Biochemist: The target is a nuclear transport factor 2 family protein from Pseudomonadota.

Target sequence: MMSKWRWLLTTICAGCSGLLLAAEPDWQAQLRAQADRWDKAIVARQATEIEANMSEDFRQIDSAGGTRDGQAFLVAILDPKLQIDPYTVEDFDIRRYGDVALLSGRTQMTGHYDGAAFSSHYRYIDVYALQDGQWRVVSVQITPVRE

Starting minibinder: DEEESNLSRLVRLLDFLMMFGNFDEISIEAIKNDDDDTYTVILTNRNGDTVYAVTISKEELEELLQ

Structural biologist: Every structure and binding outcome here comes from computation, with no experimental measurement behind it.

Biochemist: What does Y52->R do, in the binder's third strand?

Structural biologist: Predicted affinity is about the same. The tyrosine hydrogen-bonds to target D114 and rests against D114 and A116. Arginine instead makes a salt bridge to D114 and a hydrogen bond to its backbone, apparently an even trade. Y52 stays.

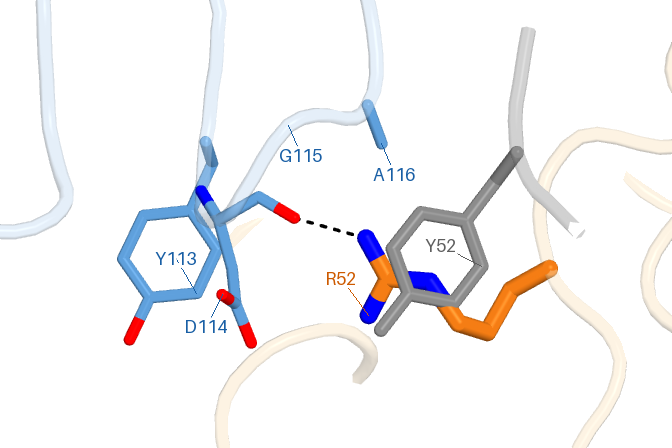
Y52->R near target D114 and A116, with the old side chain gray, the new one orange and target residues blue. Dashes in these pictures mark polar contacts in a single prediction; only those that persist from model to model count as bonds in the text.

Biochemist: And R9->K + L13->Q, in the first helix?

Structural biologist: Predicted affinity falls. R9 sits near the target's similarly charged K81, and L13 lies against target Y113 and A116. The mutant cannot be placed reliably, so its contacts are unknown, and neither edit can be blamed alone.

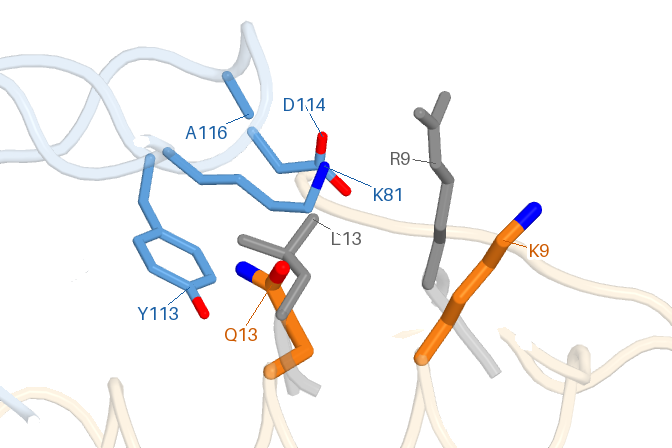
R9->K + L13->Q with target K81, Y113, D114 and A116.

Biochemist: What about F16->Y, further along that helix?

Structural biologist: It is inferior by the score. Phenylalanine nestles among target L82, Y113 and F118. Tyrosine contacts A76 and hydrogen-bonds to its backbone, but loses F118. The hydroxyl may suit this greasy patch poorly, despite new contacts elsewhere.

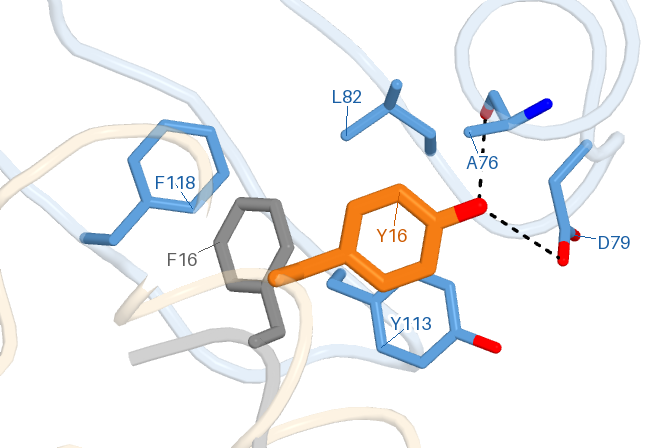
F16->Y with target A76, L82, Y113 and F118.

Biochemist: How does L13->S fare?

Structural biologist: Predicted affinity falls sharply, and no dependable bound arrangement emerges. A small polar serine presumably cannot replace leucine's hydrophobic contact with target Y113 and A116.

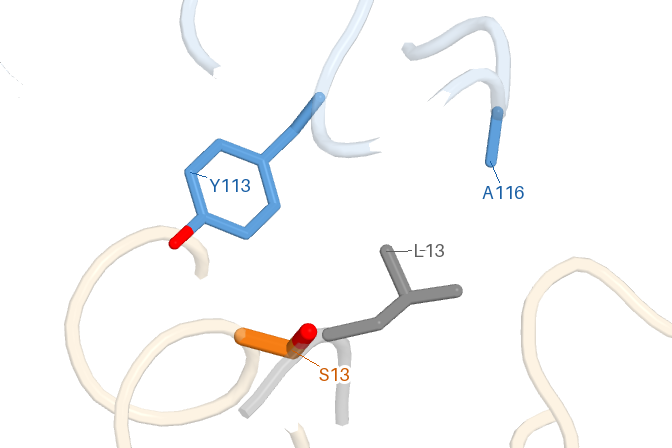
L13->S with target Y113 and A116.

Biochemist: And L13->Y + D24->G?

Structural biologist: The score hardly moves. Tyrosine keeps target Y113 but loses A116, while glycine gives up a marginal loop contact with target R146. Binder D15 and M18 gain contacts, which may compensate. The starting design remains the incumbent.

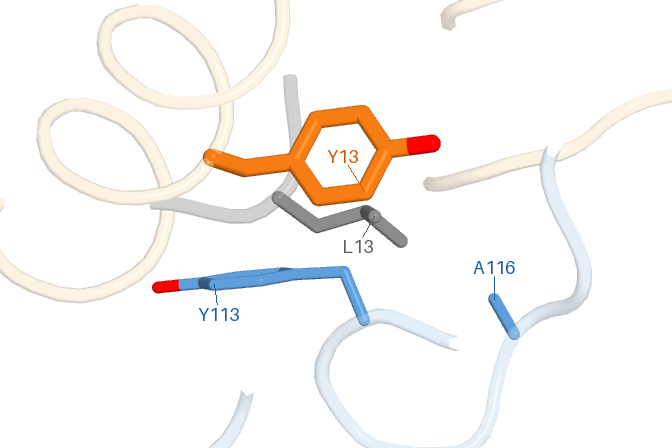
L13->Y with target Y113 and A116.

Biochemist: What happens with V51->Y, in the third strand?

Structural biologist: That gives a predicted loss. Valine only grazes target G115, A116 and A117. The ring may be too bulky there, but the mutant's placement is too uncertain to tell.

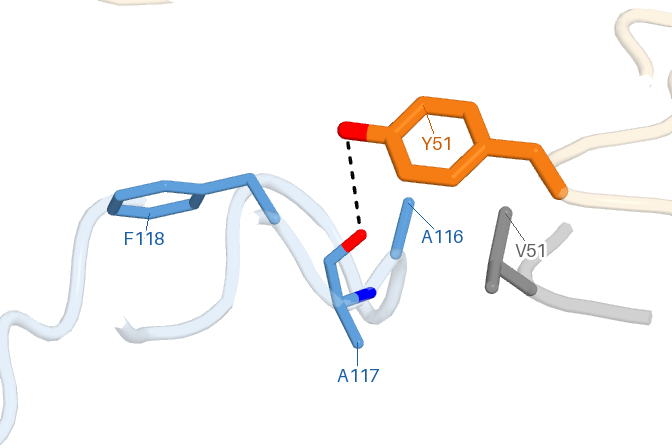
V51->Y with target A116, A117 and F118.

Biochemist: And F20->L, at the end of the first helix?

Structural biologist: Predicted affinity rises greatly. Phenylalanine leans on target M109. Leucine keeps that contact, adds F118 and forms a backbone hydrogen bond to S120. The smaller, nonplanar side chain probably seats better against the target's strands. This becomes the incumbent.

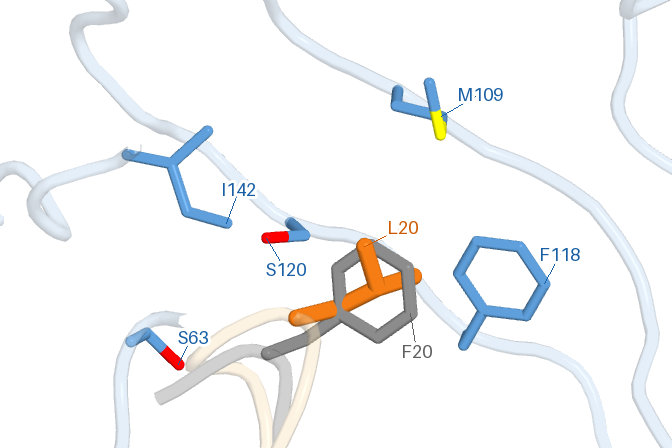
F20->L with target M109, F118 and S120.

Biochemist: What about N22->A, in the following loop?

Structural biologist: Predicted affinity is higher. Asparagine's hydrogen bond to the target's S119 backbone gives way to alanine's contact with F118, suggesting that a small nonpolar group suits this spot. Neighbors shift too: binder F16 exchanges target F118 for A76 and D79, and L20 loses M109. A22 joins L20 in the incumbent.

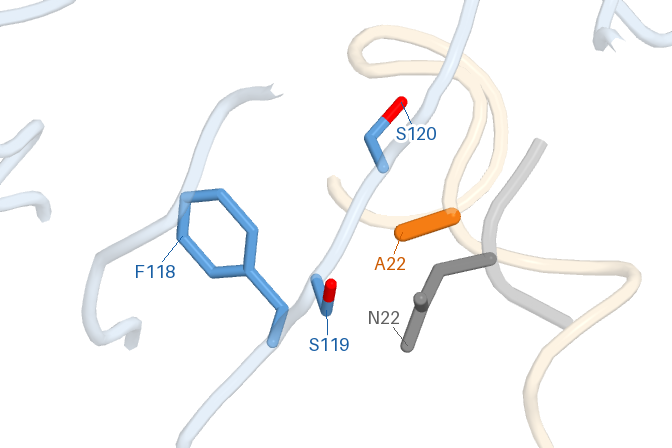
N22->A with target F118, S119 and S120.

Biochemist: How does L13->V compare?

Structural biologist: Predicted affinity is lower. Valine still touches target Y113 but no longer A116. It is hydrophobic like leucine, but perhaps too short to span the patch.

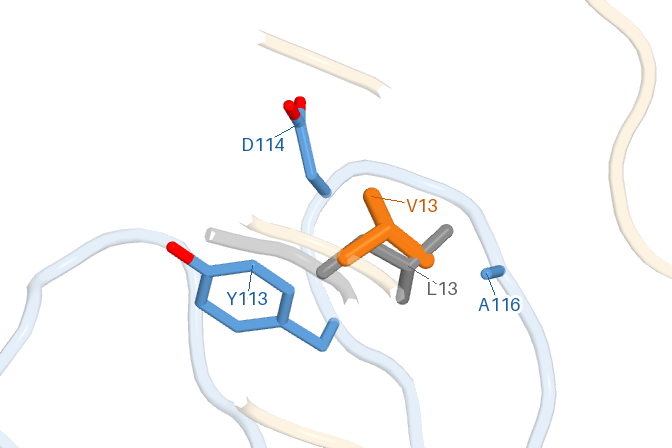
L13->V with target Y113, D114 and A116.

Biochemist: And E25->Q + Y52->H?

Structural biologist: They leave predicted affinity roughly level. In the loop, glutamine settles against target S119, which glutamate only brushes. Histidine loses the tyrosine's contacts with target D114 and A116. The effects may cancel or both be small, and neither edit is kept.

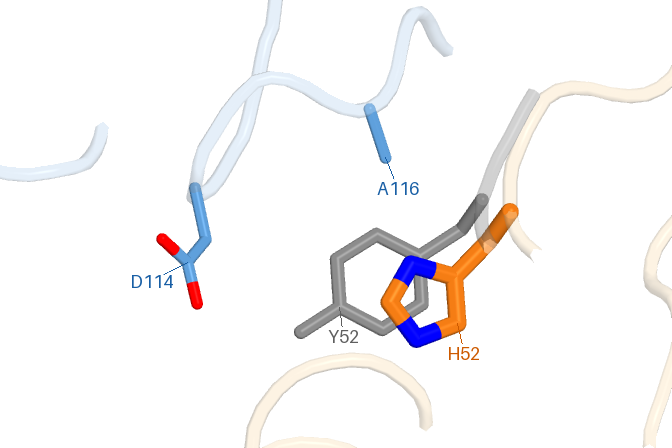
Y52->H with target D114 and A116.

Biochemist: What does E4->Q do, near the binder's N-terminus?

Structural biologist: There is no clear predicted change. Removing the charge breaks the salt bridge to target K81, and glutamine finds no lasting partner. That bridge seems to contribute little, though E4 stays.

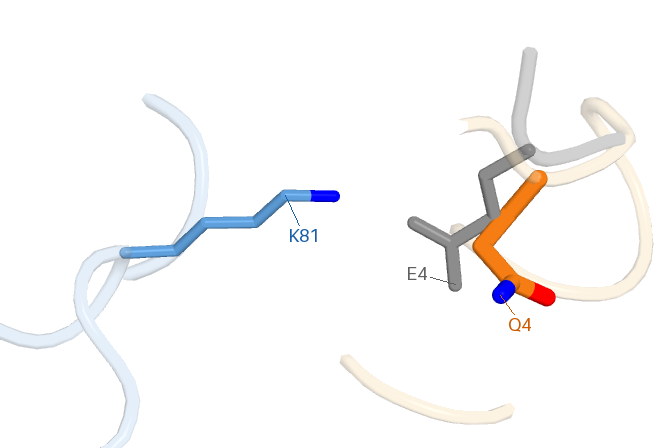
E4->Q with target K81.

Biochemist: And G21->L + V51->I?

Structural biologist: The pair is inferior by the score. Glycine's backbone hydrogen bond to target S120 becomes a leucine contact with that residue, and binder F16 loses target A76 and D79. Isoleucine, like valine, only skims the target. The loop may need glycine's flexibility, but this mutant doesn't isolate that.

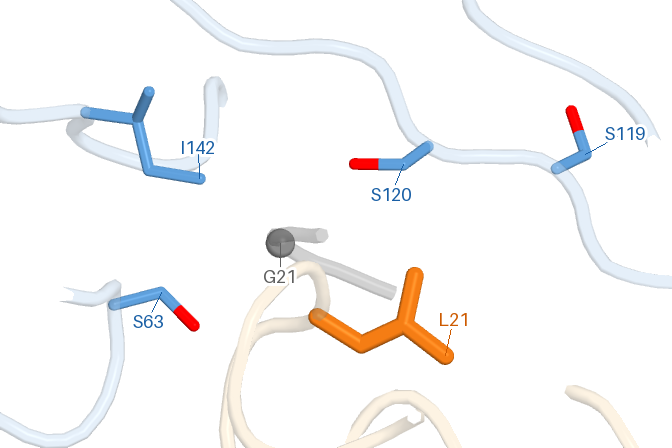
G21->L with target S63, S119, S120 and I142.

Biochemist: What comes of F16->M + V51->T?

Structural biologist: Predicted affinity holds about steady. Methionine retains target A76, L82 and Y113 while losing D79, and threonine remains peripheral. Position 16 apparently doesn't require a ring. The incumbent is unchanged.

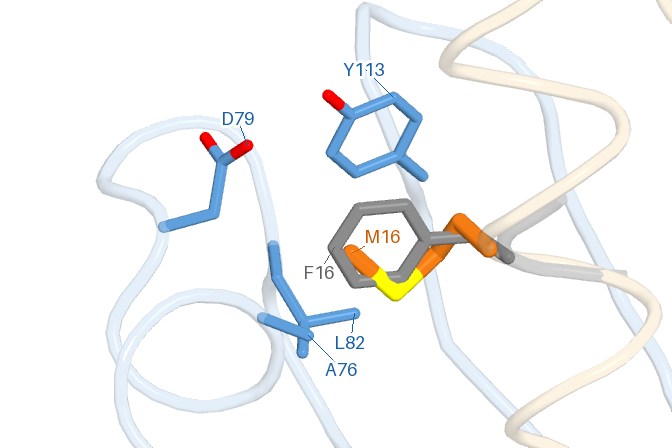
F16->M with target A76, D79, L82 and Y113.

Biochemist: And F16->I + E25->K?

Structural biologist: Together they give a predicted gain. Isoleucine keeps target A76 and Y113 but drops D79 and L82. Lysine lies along target S119 and S120 and forms a salt bridge with E147, which glutamate would tend to repel. Binder M19 also gains target F73, I77 and a backbone hydrogen bond to Q60. The credit cannot be divided, and both edits enter the incumbent.

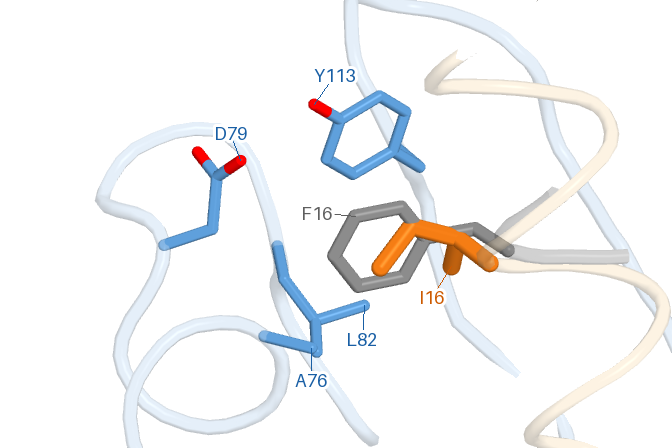
F16->I with target A76, D79, L82 and Y113.

Biochemist: What about R9->H + I16->V?

Structural biologist: Predicted affinity drops. Histidine touches target K81, Y113 and D114, but replaces arginine's salt bridge to D114 with a hydrogen bond. The shorter valine loses target A76, and binder Y52 lets go of D114. Either edit could be responsible.

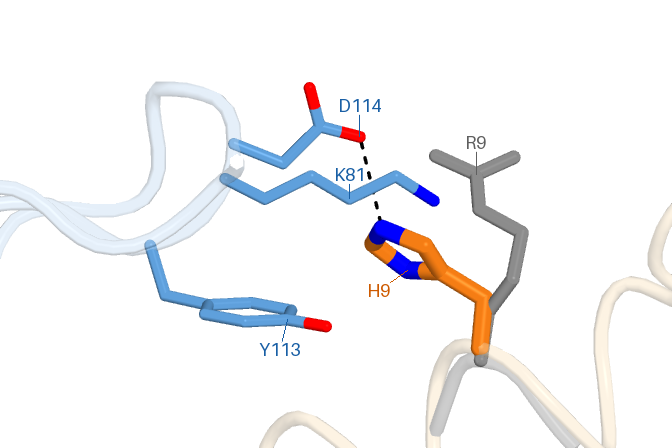
R9->H with target K81, Y113 and D114.

Biochemist: And V51->I alone?

Structural biologist: It scores about level, so V51 stays. Both side chains have only glancing contact with target G115, A116 and A117. That points to G21->L as the likelier cause of the earlier paired loss, although the incumbent has since changed.

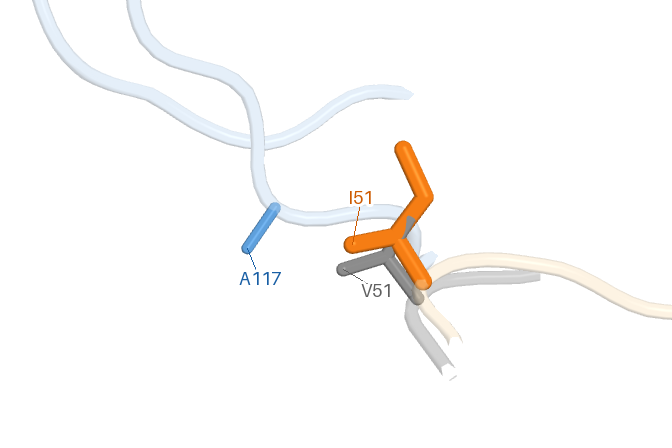
V51->I with target A117.

Biochemist: How does R9->Q + M18->P do?

Structural biologist: The predicted loss is large. Glutamine forfeits the salt bridge to target D114. Proline preserves methionine's backbone bonds to target S63 and its A64 contact, and adds D62. However, binder L13, L17 and L20 lose target A116, F118 and I84, respectively. Proline may distort the helix, though its effect is not separated from the lost charge.

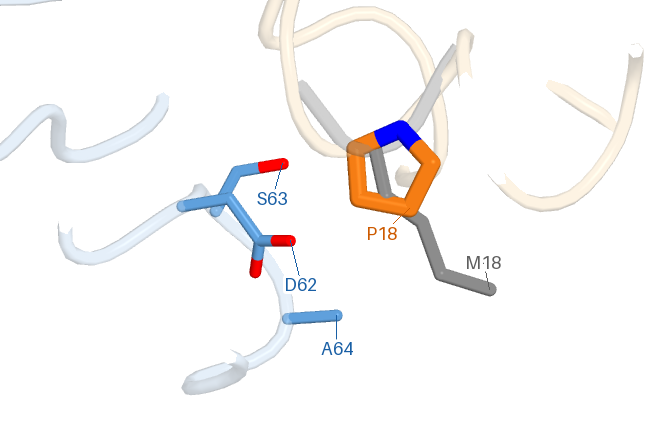
M18->P with target D62, S63 and A64.

Biochemist: And L13->F?

Structural biologist: Predicted affinity is lower. Phenylalanine touches target Y113 and A116 just as leucine does, and binder I16 gains target L82. The contacts don't explain the loss.

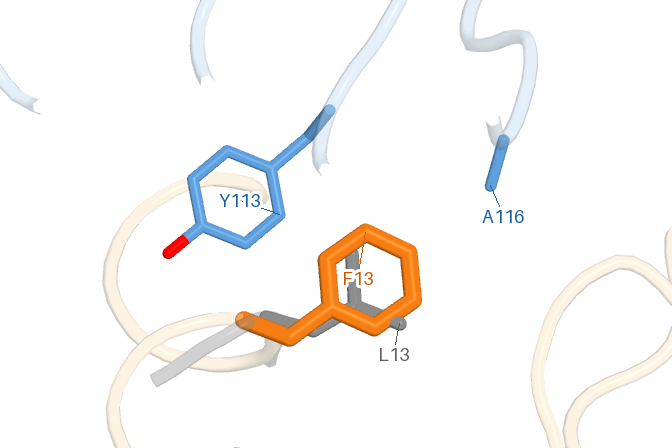
L13->F with target Y113 and A116.

Biochemist: What does M19->W do, in the same helix?

Structural biologist: It is inferior by the score. Tryptophan keeps methionine's contacts with target R68, F73, A76 and I77, hydrogen-bonds to Q60 and adds D62 and L82. Yet binder I16 loses target A76, and M18 loses its backbone-to-backbone bond with target S63. The large ring may push its neighbors out of position.

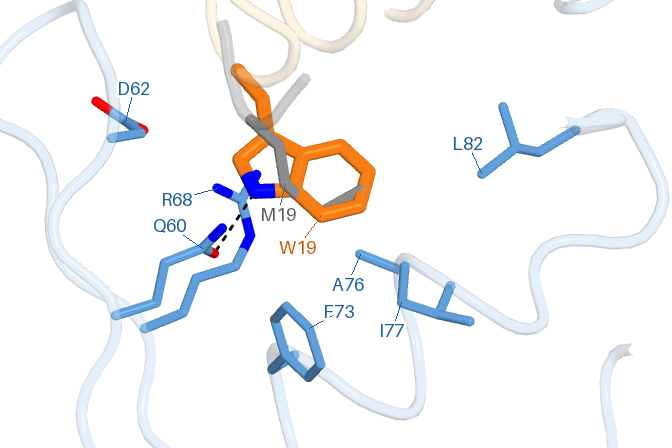
M19->W with target Q60, D62, R68, F73, A76, I77 and L82.

Biochemist: Which design comes out best overall?

Structural biologist: The one carrying F16->I + F20->L + N22->A + E25->K. Its predicted affinity is far higher than the starting design's, and its interface is modelled with confidence.

Final sequence: DEEESNLSRLVRLLDILMMLGAFDKISIEAIKNDDDDTYTVILTNRNGDTVYAVTISKEELEELLQ

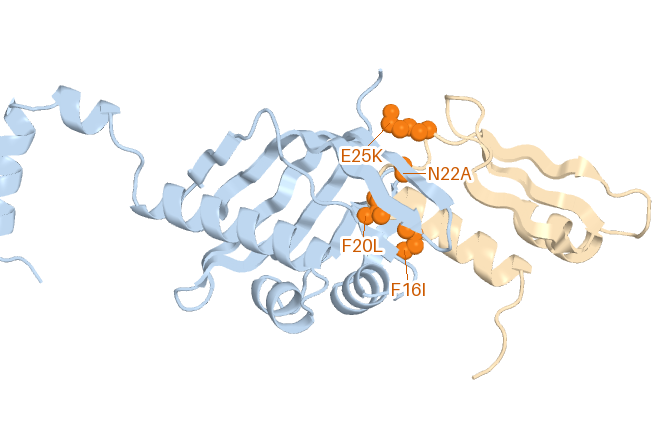
The final complex, with the target pale blue, the binder pale orange and side chains that differ from the start as orange spheres.

Biochemist: So what does this target want from a binder?

Structural biologist: The predictions favor a helix with medium-sized hydrophobic side chains. Binder L13 covers target Y113 and A116, I16 meets A76 and Y113, and L17 meets F118. Binder M19 lies against target R68, F73, A76 and I77, and L20 against I84, M109 and F118. Backbone bonds from binder M18 to target S63 and from L20 to S120 accompany that packing.

In the following loop, they favor glycine at 21 and alanine at 22. Positive side chains at 9 and 25 pair with target D114 and E147, though neither is tested alone. Binder positions 4 and 52 tolerate the substitutions tried.

They disfavor serine, valine or phenylalanine at 13, tyrosine at 16 or 51, tryptophan at 19 and phenylalanine at 20. Proline at 18 and leucine at 21 are suspect, on paired evidence only. Extra contacts from a larger side chain do not by themselves raise predicted affinity.